# Reading an antibody interface with ribosomal protein eL38

The target is eL38, a protein of the large ribosomal subunit of *Theileria parva*. Its binding site combines a loop, a neighbouring strand and nearby helical surfaces.

Target sequence: MPKELKELKDYLSVLKRPDARSVVVYKKKSKGGLLSTKFKVRCSRYLYTFSVPNQVKAAKVEATIPSHLEKKVITNKKN

Starting antibody Fv: VH: EVQLVQSGAEVKKPGESLKISCKGSGYDFGFYEVGWVRQMPGKGLEWMGIIQLALSLIRYSPSFQGQVTISADKSITTAYLQWSSLKASDTAMYYCARQDRSHGFDYWGQGTLVTVSS VL: DIVMTQTPLSSPVTLGQPASISCRSSQSLLLLNGTTYLSWLQQRPGQPPRLLIYDVSNLFSGVPDRFSGSGAGTDFTLKISRVEAEDVGVYYCMQHLRGRVTFGGGTKVEIK

Folding the sequences together gives this model.
């Protein structure tokens, strides 16, 4: 079941979980050129989603993903 | 330029403690991982463990779990490798290396030679 | 843990001739994200290792194009098209799948 994470600290706590397996970095570009980024963390029971609308902050959040977690980046899924 | 600079060579006796350092520069230190690699005289490379700096997550090779302590101080962009009680079998060259998700260990320190003898 | 097996252990080569080094992993290094977590390192005498090739075949910055990598899944090859004196050293394959690292045993390249 998807679960929305509202704060960076909650996202970082989920990344630290022993049952965290992978992160999908979903980037969607609007007509206005704004890039919104969602970080979808797969754990044993839940898929956690952390939405980061600020591009600079999203780049920093992406850099924090540990190497033991598989990362996949998906961009421009829809127009 | 990306650089990793390690502390100097050490000559120690069995039973002594030791903490060696690896200082990173030329990149955003907190956004990468730092690994430690042992090379015993005349031997190959052995992965000891790695620290993810943003989360302070440490992963050890099973062979080194409980044998060493890996840590970091982000304020001075430095990672550490530490022994509480050295053995003669710890005599080796120790490298730190920056882990990139795609490259693996892409930049390496110059090495720290540790000699443990009575 | 993933075992990395290199052959040969030693590769004496005439200057200007090619060299070829093989590496086999005990399990596939390819993930569904399309990345294969296989890199090649060079360690010249008295020096730290340096990265040559990552993701099987990509040359790292500053590495001459006489080095090339190939392979898939569990079988990988490093080639030097024309060996130069500066290429003397020990070469290691390295896997870093899921943030855990193991190295091959090394291959010594030397001029005969």
């Amino acid at each position: 079941m998807p679960k929305e994470l509202k704060e960076l600290k909650d996202y970082l706590s989920v990344l630290k979980r022993p049952d965290a397996r992978s992160v999908v970095v979903y980037k969607k570009k609007s007509k206005g050129g704004l890039l919104s980024t969602k970080f979808k963390v797969r754990c044993s029971r839940y898929l956690y989603t952390f939405s980061v609308p600020n591009q600079v902050k999203a780049a920093k959040v992406e850099a924090t993903i540990p190497s033991h977690l598989e990362k996949k980046v998906i961009t421009n899924k829809k127009n | 330029e990306v650089q990793l600079v390690q502390s100097g060579a050490e000559v120690k006796k069995p039973g002594e403690s030791l903490k060696i350092s690896c200082k990173g520069s030329g990149y955003d230190f907190g956004f990468y991982e730092v690994g430690w690699v042992r090379q015993m005289p005349g031997k190959g490379l052995e992965w000891m463990g790695i620290i993810q700096l943003a989360l302070s997550l440490i992963r050890y090779s099973p062979s080194f779990q409980g044998q060493v302590t890996i840590s970091a101080d982000k304020s001075i962009t430095t990672a550490y490798l530490q022994w509480s009680s050295l053995k003669a079998s710890d005599t080796a060259m120790y490298y730190c290396a920056r882990q990139d998700r795609s490259h693996g260990f892409d930049y390496w320190g110059q090495g720290t030679l540790v000699t443990v003898s009575s | 843990d993933i075992v990395m097996t290199q052959t040969p252990l030693s590769s004496p080569v005439t200057l200007g001739q090619p060299a070829s080094i093989s590496c086999r992993s005990s399990q596939s290094l390819l993930l569904l994200n399309g990345t294969t977590y296989l890199s090649w390192l060079q360690q010249r005498p008295g020096q730290p290792p340096r990265l040559l090739i990552y993701d099987v075949s990509n040359l790292f910055s500053g590495v001459p194009d006489r080095f090339s990598g190939s392979g898939a899944g569990t079988d990988f090859t490093l080639k030097i098209s024309r060996v130069e004196a500066e290429d003397v050293g020990v070469y290691y394959c390295m896997q870093h799948l899921r943030g855990r690292v193991t190295f091959g045993g090394g291959t010594k390249v030397e001029i005969k």

All complexes here are computer models, so every contact and outcome is predicted rather than measured. Binder residues carry HC (heavy chain) or LC (light chain), and unprefixed residues belong to the target. Numbering runs sequentially along each chain. Each round is compared with the baseline, the best design so far, and its mutations are kept only if it improves on that design.

## Round 1

HC Leu57 rests against Lys16 and LC Leu31 against Glu70, while HC Val34 has no lasting target contact. Does HC p.Val34Ile + HC p.Leu57Gln + LC p.Leu31Asp help, hurt or do neither?

Result: Neutral, by prediction. HC Gln57 only grazes the target and LC Asp31 loses contact. A new salt bridge from HC Asp28 to Lys60 may compensate.

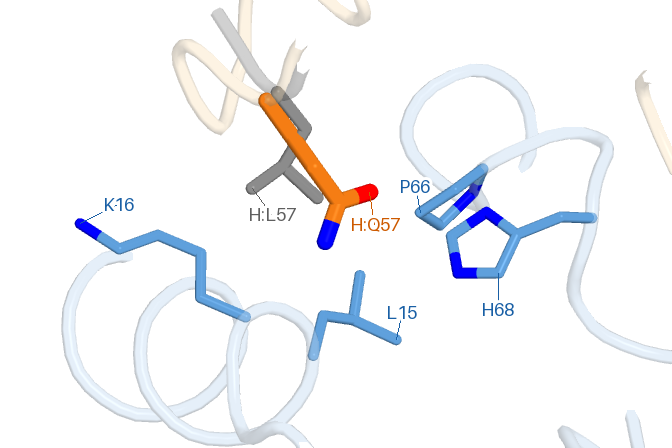
HC p.Leu57Gln, with the old side chain gray, the new one orange, and target Leu15, Lys16, Pro66 and His68 blue. In every panel, a dashed line is a polar contact in that particular model; the description keeps to bonds found in a majority of the models.

## Round 2

HC Ala54, in CDR-H2, touches helical Thr64. Would I regret ordering HC p.Ala54Ile?

Result: Not really; predicted binding is about the same. Isoleucine meets the same threonine, suggesting there is room for extra bulk but little reward for it alone.

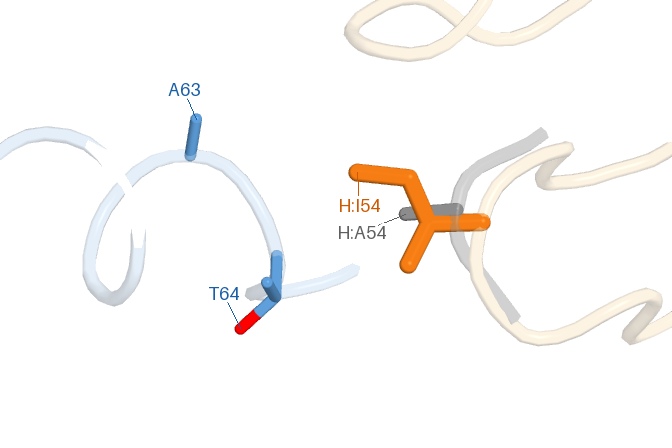
HC p.Ala54Ile beside target Ala63 and Thr64.

## Round 3

HC Leu55 nestles among Leu12, Leu15, Lys16 and Pro66. How does HC p.Leu55Gln affect recognition?

Result: Modelled recognition looks essentially the same. Glutamine keeps the Leu12 contact and hydrogen-bonds to Thr64, which may offset the lost hydrophobic packing.

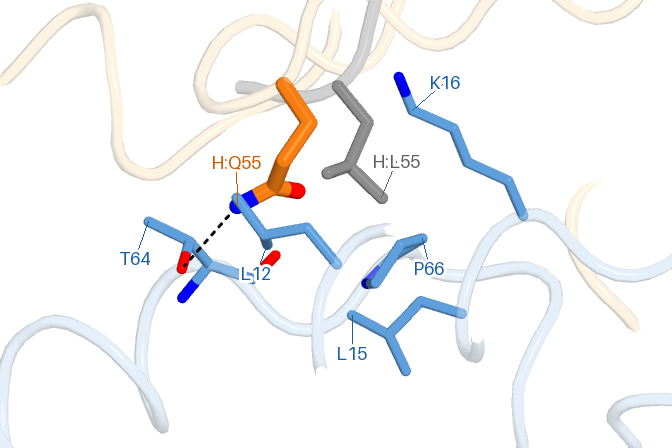
HC p.Leu55Gln among target Leu12, Leu15, Lys16, Thr64 and Pro66.

## Round 4

The methyl group of HC Ala54 lies against Thr64. How does HC p.Ala54Ser rate?

Result: Neutral in the model. Serine preserves that contact, so this position seems to tolerate a small polar residue too.

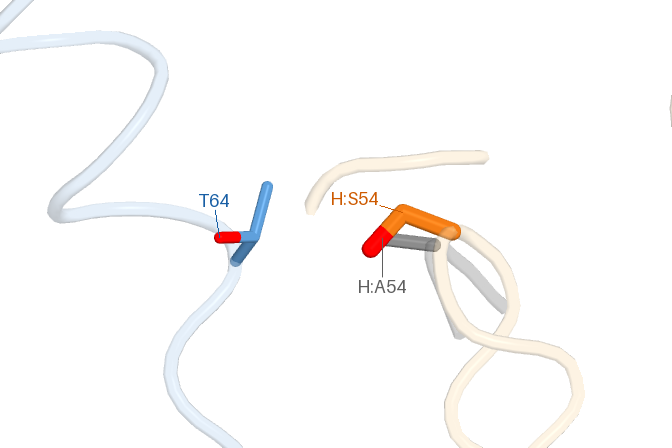
HC p.Ala54Ser next to target Thr64.

## Round 5

HC Phe31 leans on Lys60 and Ala63. HC Gln52 touches Pro66 and hydrogen-bonds to the Thr64 backbone, while LC Leu30 has no regular target partner. Would I regret HC p.Phe31Leu + HC p.Gln52Arg + LC p.Leu30Val?

Result: Probably; predicted binding gets worse. HC Leu31 retains only Ala63. HC Arg52 bonds to the Ala63 and Thr64 backbones, but HC Ala54 and HC Leu57 lose their contacts. The long arginine may unsettle CDR-H2, though its effect is not isolated.

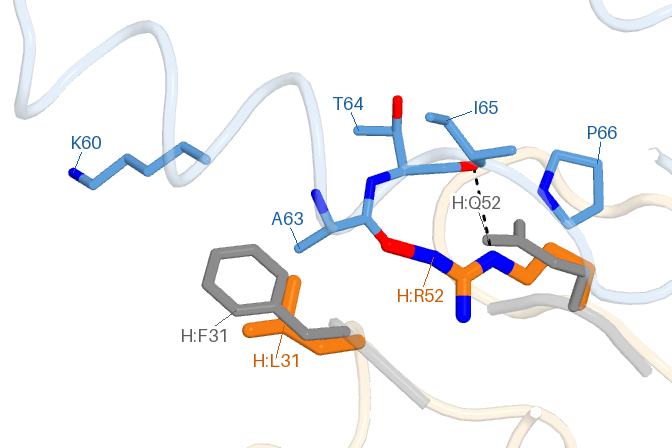
HC p.Gln52Arg + HC p.Phe31Leu near target Lys60, Ala63, Thr64 and Pro66.

## Round 6

HC Glu33 hydrogen-bonds to the backbone and side chain of Ser67, HC Gln52 engages Thr64 and Pro66, and LC Leu31 meets Glu70. What does HC p.Glu33Phe + HC p.Gln52Ser + LC p.Leu31Glu do to recognition?

Result: Recognition is predicted to suffer. HC Phe33 lies against Ile65 and Pro66 without the Ser67 bonds, HC Ser52 loses touch, and LC Glu31 puts negative charge beside Glu70. Lost hydrogen bonds and repulsion could both contribute.

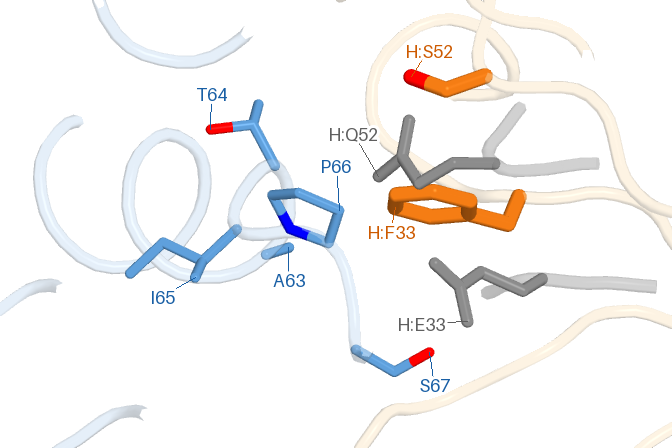
HC p.Glu33Phe + HC p.Gln52Ser along target Ala63 to Ser67.

## Round 7

HC Arg101, in CDR-H3, hydrogen-bonds to the backbones of Ile65, Pro66 and Leu69, and lies against the similarly charged Lys71. HC Phe31 touches Lys60 and Ala63, and HC Ala54 touches Thr64. Does HC p.Phe31Leu + HC p.Ala54Ile + HC p.Arg101Gln help or hurt?

Result: Neither, as computed. HC Leu31 keeps the same partners and HC Ile54 adds Leu12. HC Gln101 bonds to Lys71 and the Glu62 and Ile65 backbones, plausibly filling arginine's polar role.

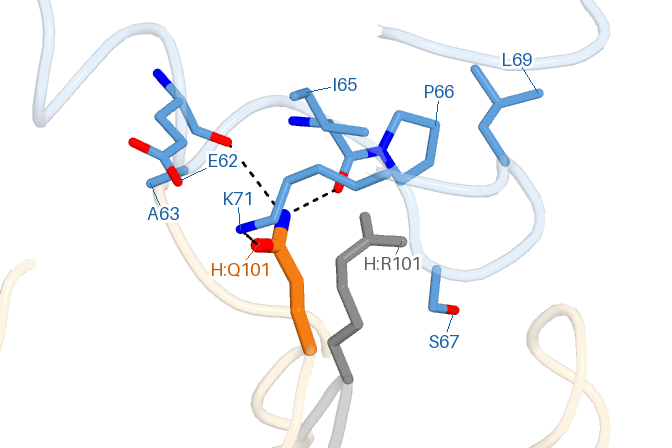
HC p.Arg101Gln with target Glu62, Ile65, Pro66, Leu69 and Lys71.

## Round 8

HC Phe31 covers Lys60 and Ala63, while HC Gln52 and HC Arg101 bond to the backbone in and beside the target loop. Would I regret HC p.Phe31Ile + HC p.Gln52Asn + HC p.Arg101Ile?

Result: Probably; modelled binding weakens. Both isoleucines find surfaces to rest on, but the side chain of HC Ile101 cannot donate hydrogen bonds, and the shorter HC Asn52 hardly reaches the target. Losing those backbone bonds is a likely cost.

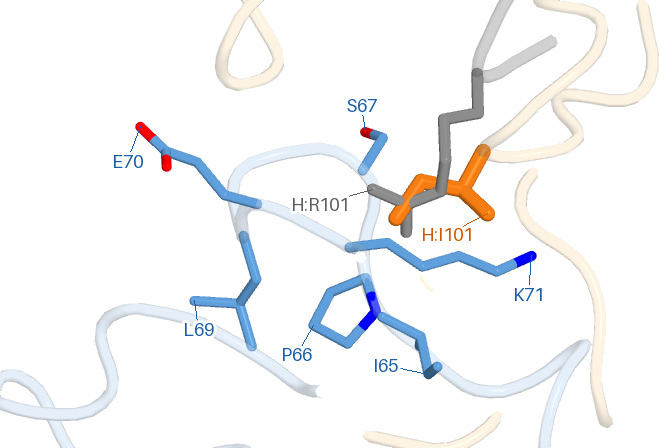
HC p.Arg101Ile facing target Ile65, Ser67, Leu69 and Lys71.

## Round 9

LC Gly99, in CDR-L3, shares a backbone-to-backbone hydrogen bond with Ser67. How does LC p.Gly99His affect recognition?

Result: Predicted recognition suffers badly. The binder cannot be placed reliably, so its new contacts are unknown. Glycine may allow a close approach or a backbone shape that histidine cannot match.

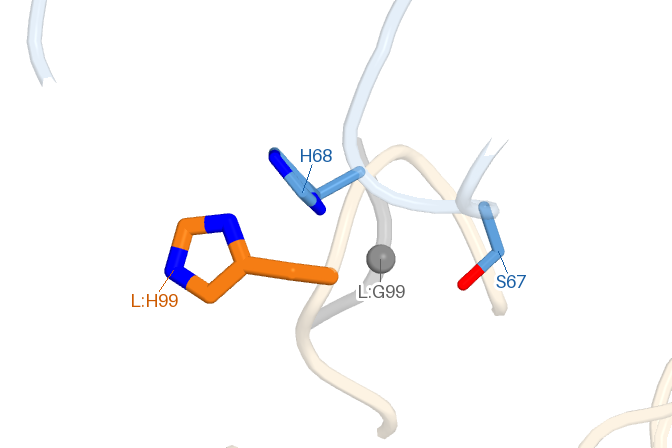
LC p.Gly99His with target Ser67 and His68.

## Round 10

HC Phe31 contacts Lys60 and Ala63, HC Glu33 holds Ser67, and HC Gln52 meets Thr64 and Pro66. How does HC p.Phe31Trp + HC p.Glu33Val + HC p.Gln52Tyr rate?

Result: Neutral, by prediction. HC Trp31 spreads across Leu8, Lys60, Val61 and Thr64. HC Val33 lets go of Ser67, but HC Tyr52 hydrogen-bonds to it and to His68, perhaps taking over glutamate's job.

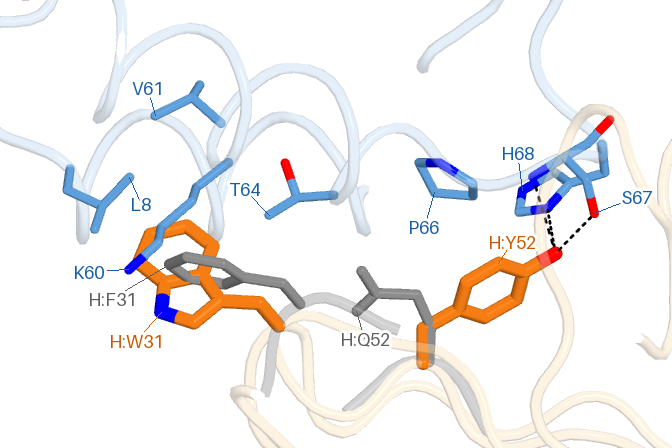
HC p.Phe31Trp + HC p.Gln52Tyr near target Leu8, Lys60, Ser67 and His68, with the old binder superimposed on the new pose.

## Round 11

The ring of HC Phe31, in CDR-H1, sits on Lys60 and Ala63. Would I regret ordering HC p.Phe31Leu alone?

Result: No, predicted binding improves, and this becomes the baseline. Leucine keeps only Ala63, and the salt bridge from LC Arg98 to Glu70 disappears. The contacts do not explain the gain.

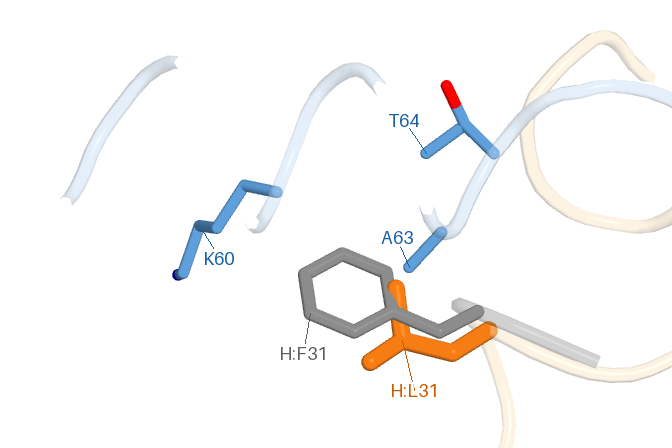
HC p.Phe31Leu beside target Lys60, Ala63 and Thr64.

## Round 12

HC Leu31 now touches Ala63, HC Gln52 engages Thr64 and Pro66, and HC Ala54 meets Thr64. What does HC p.Leu31Phe + HC p.Gln52Ile + HC p.Ala54Ile do to recognition?

Result: Modelled recognition improves, and all three mutations enter the baseline. The restored HC Phe31 contacts Lys60 and Thr64, HC Ile52 fits against Pro66 and His68, and HC Ile54 spans Leu12 and Thr64. The LC Arg98 salt bridge also returns.

Broader hydrophobic packing is a plausible reason. HC p.Ala54Ile alone is neutral in round 2, which points to HC Ile52 or the two isoleucines together.

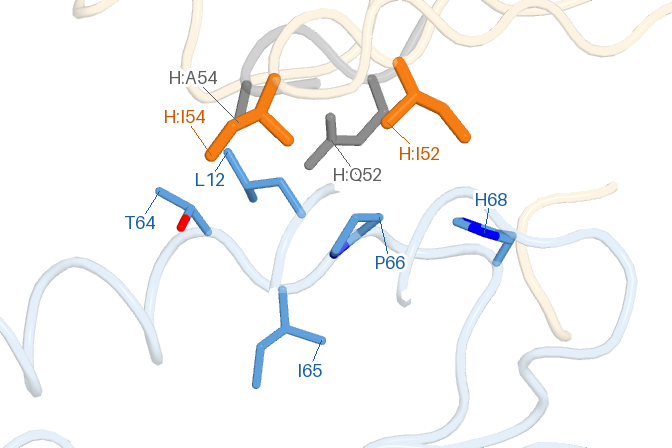
HC p.Gln52Ile + HC p.Ala54Ile with target Leu12, Thr64, Pro66 and His68.

## Round 13

LC Leu31 lies against Glu70, whereas LC Leu30 and LC Val101 lack persistent target contacts. Does LC p.Leu30Val + LC p.Leu31Asn + LC p.Val101Pro help or hurt?

Result: Neither, in the model. LC Asn31 only brushes Glu70, and the other two remain uninvolved. Neighbouring LC Leu32 picks up Glu70, possibly making up the difference.

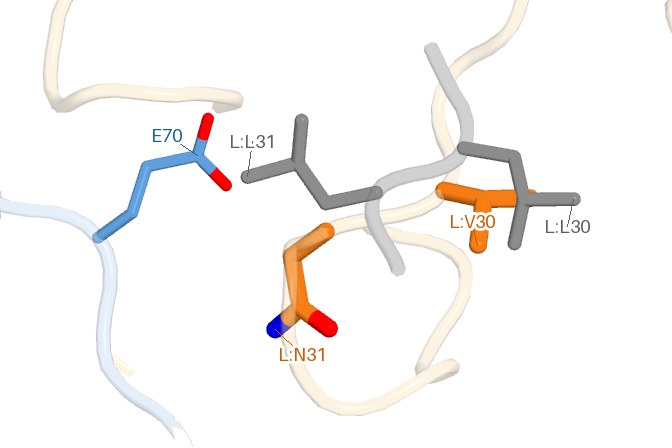
LC p.Leu31Asn + LC p.Leu30Val near target Glu70.

## Round 14

Neither HC Val34 nor HC Phe105 consistently meets the target, and LC Leu31 touches Glu70. Would I regret HC p.Val34Ile + HC p.Phe105Leu + LC p.Leu31Asp?

Result: No, computed binding improves, giving a new baseline. LC Asp31 merely skims Lys71, and the two HC replacements stay off the interface. Elsewhere, HC Asp28 pairs with Lys60, HC Tyr32 meets Thr64 and HC Leu57 meets His68.

An indirect adjustment of the binder's loops seems plausible. Two of these mutations also appear in the neutral round 1, but on another background, so none can take sole credit.

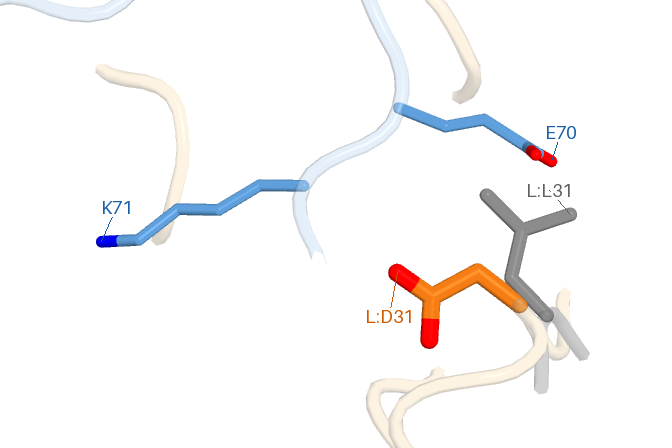
LC p.Leu31Asp beside target Glu70 and Lys71.

## Round 15

HC Leu57 now rests on His68. How does HC p.Leu57Gln affect recognition?

Result: Predicted recognition is essentially unchanged. Glutamine bonds to the Lys16 backbone while HC Leu55 loses its own bond to that residue, which looks like an even trade.

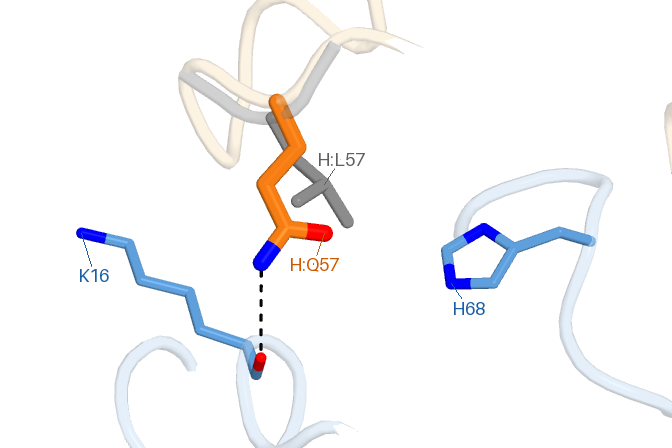
HC p.Leu57Gln with target Lys16 and His68.

## Round 16

HC Phe31 contacts Lys60 and Thr64, HC Ile54 touches Leu12, and HC Arg101 bonds to the target loop's backbone. How does HC p.Phe31Leu + HC p.Ile54Leu + HC p.Arg101Ile rate?

Result: It hurts predicted binding. Both leucines keep the existing partners. HC Ile101 lies along Pro66, Ser67, Glu70 and Lys71 without hydrogen bonds, making it the likeliest cause, although it is never tested alone.

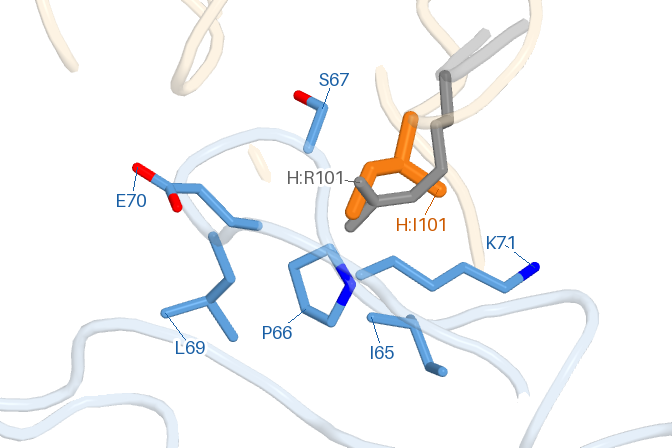
HC p.Arg101Ile against target Pro66, Ser67, Glu70 and Lys71.

## Round 17

HC Ser102, in CDR-H3, has no stable contact with the target. Would I regret ordering HC p.Ser102Asp?

Result: Not really; expected binding stays about level. Aspartate also finds no partner, so its charge probably sits too far away to matter.

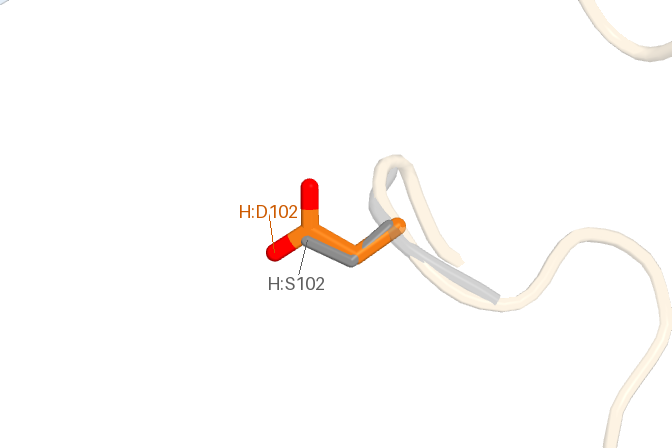
HC p.Ser102Asp, with no target residue near enough to show.

## Round 18

HC Phe31 meets Lys60 and Thr64, and HC Arg101 bonds to the Ile65, Pro66 and Leu69 backbones. LC Asn33 touches Lys72 and bonds to the Val73 backbone. What does HC p.Phe31Tyr + HC p.Arg101Tyr + LC p.Asn33Gln do to recognition?

Result: Modelled recognition suffers slightly. HC Tyr31 keeps the same partners, HC Tyr101 bonds to the Leu69 and Lys71 backbones, and LC Gln33 bonds to Glu70, which loses its salt bridge to LC Arg98. The new polar contacts may only partly replace the old.

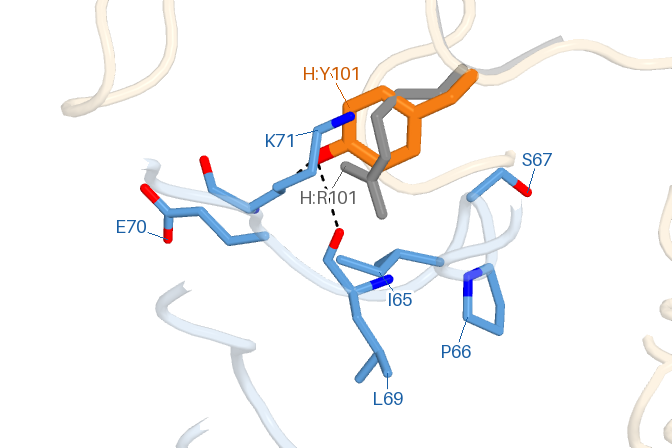
HC p.Arg101Tyr with target Pro66, Ser67, Leu69 and Lys71.

## The best design

The round 14 design ranks highest, with far better predicted binding than the start and a confidently modelled interface. It carries HC p.Val34Ile + HC p.Gln52Ile + HC p.Ala54Ile + HC p.Phe105Leu + LC p.Leu31Asp.

Final sequence: VH: EVQLVQSGAEVKKPGESLKISCKGSGYDFGFYEIGWVRQMPGKGLEWMGIIILILSLIRYSPSFQGQVTISADKSITTAYLQWSSLKASDTAMYYCARQDRSHGLDYWGQGTLVTVSS VL: DIVMTQTPLSSPVTLGQPASISCRSSQSLLDLNGTTYLSWLQQRPGQPPRLLIYDVSNLFSGVPDRFSGSGAGTDFTLKISRVEAEDVGVYYCMQHLRGRVTFGGGTKVEIK

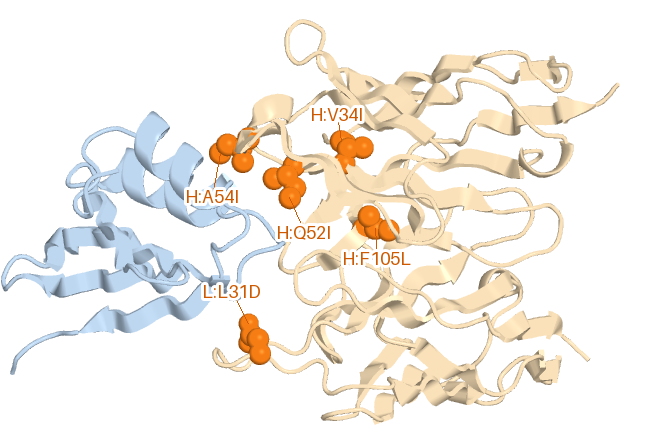
The final complex, with the target pale blue, the binder pale orange and side chains that differ from the start as orange spheres.

## What this target wants

The predictions favor a hydrophobic CDR-H2, with HC Ile52 against Pro66 and His68, and HC Ile54 and HC Leu55 against Leu12. HC positions 54, 55 and 57 each tolerate a polar replacement. Beside the Lys60 helix, HC position 31 suits phenylalanine or leucine, depending on the surrounding sequence.

At the target loop, they favor hydrogen bonding: HC Glu33 and LC Gly99 to Ser67, and HC Arg101 to the nearby backbone. Combinations that supply substitute bonds, through HC Tyr52 or HC Gln101, hold level. Salt bridges from HC Asp28 to Lys60 and from LC Arg98 to Glu70 flank this core, though neither binder residue is tested by mutation.

The clearest thing to avoid is histidine at LC position 99, and probably other bulky residues there. Combined mutations give less direct warnings against isoleucine at HC position 101, against arginine, serine or asparagine at HC position 52, and against giving up the Ser67 hydrogen bonds of HC Glu33 without a replacement.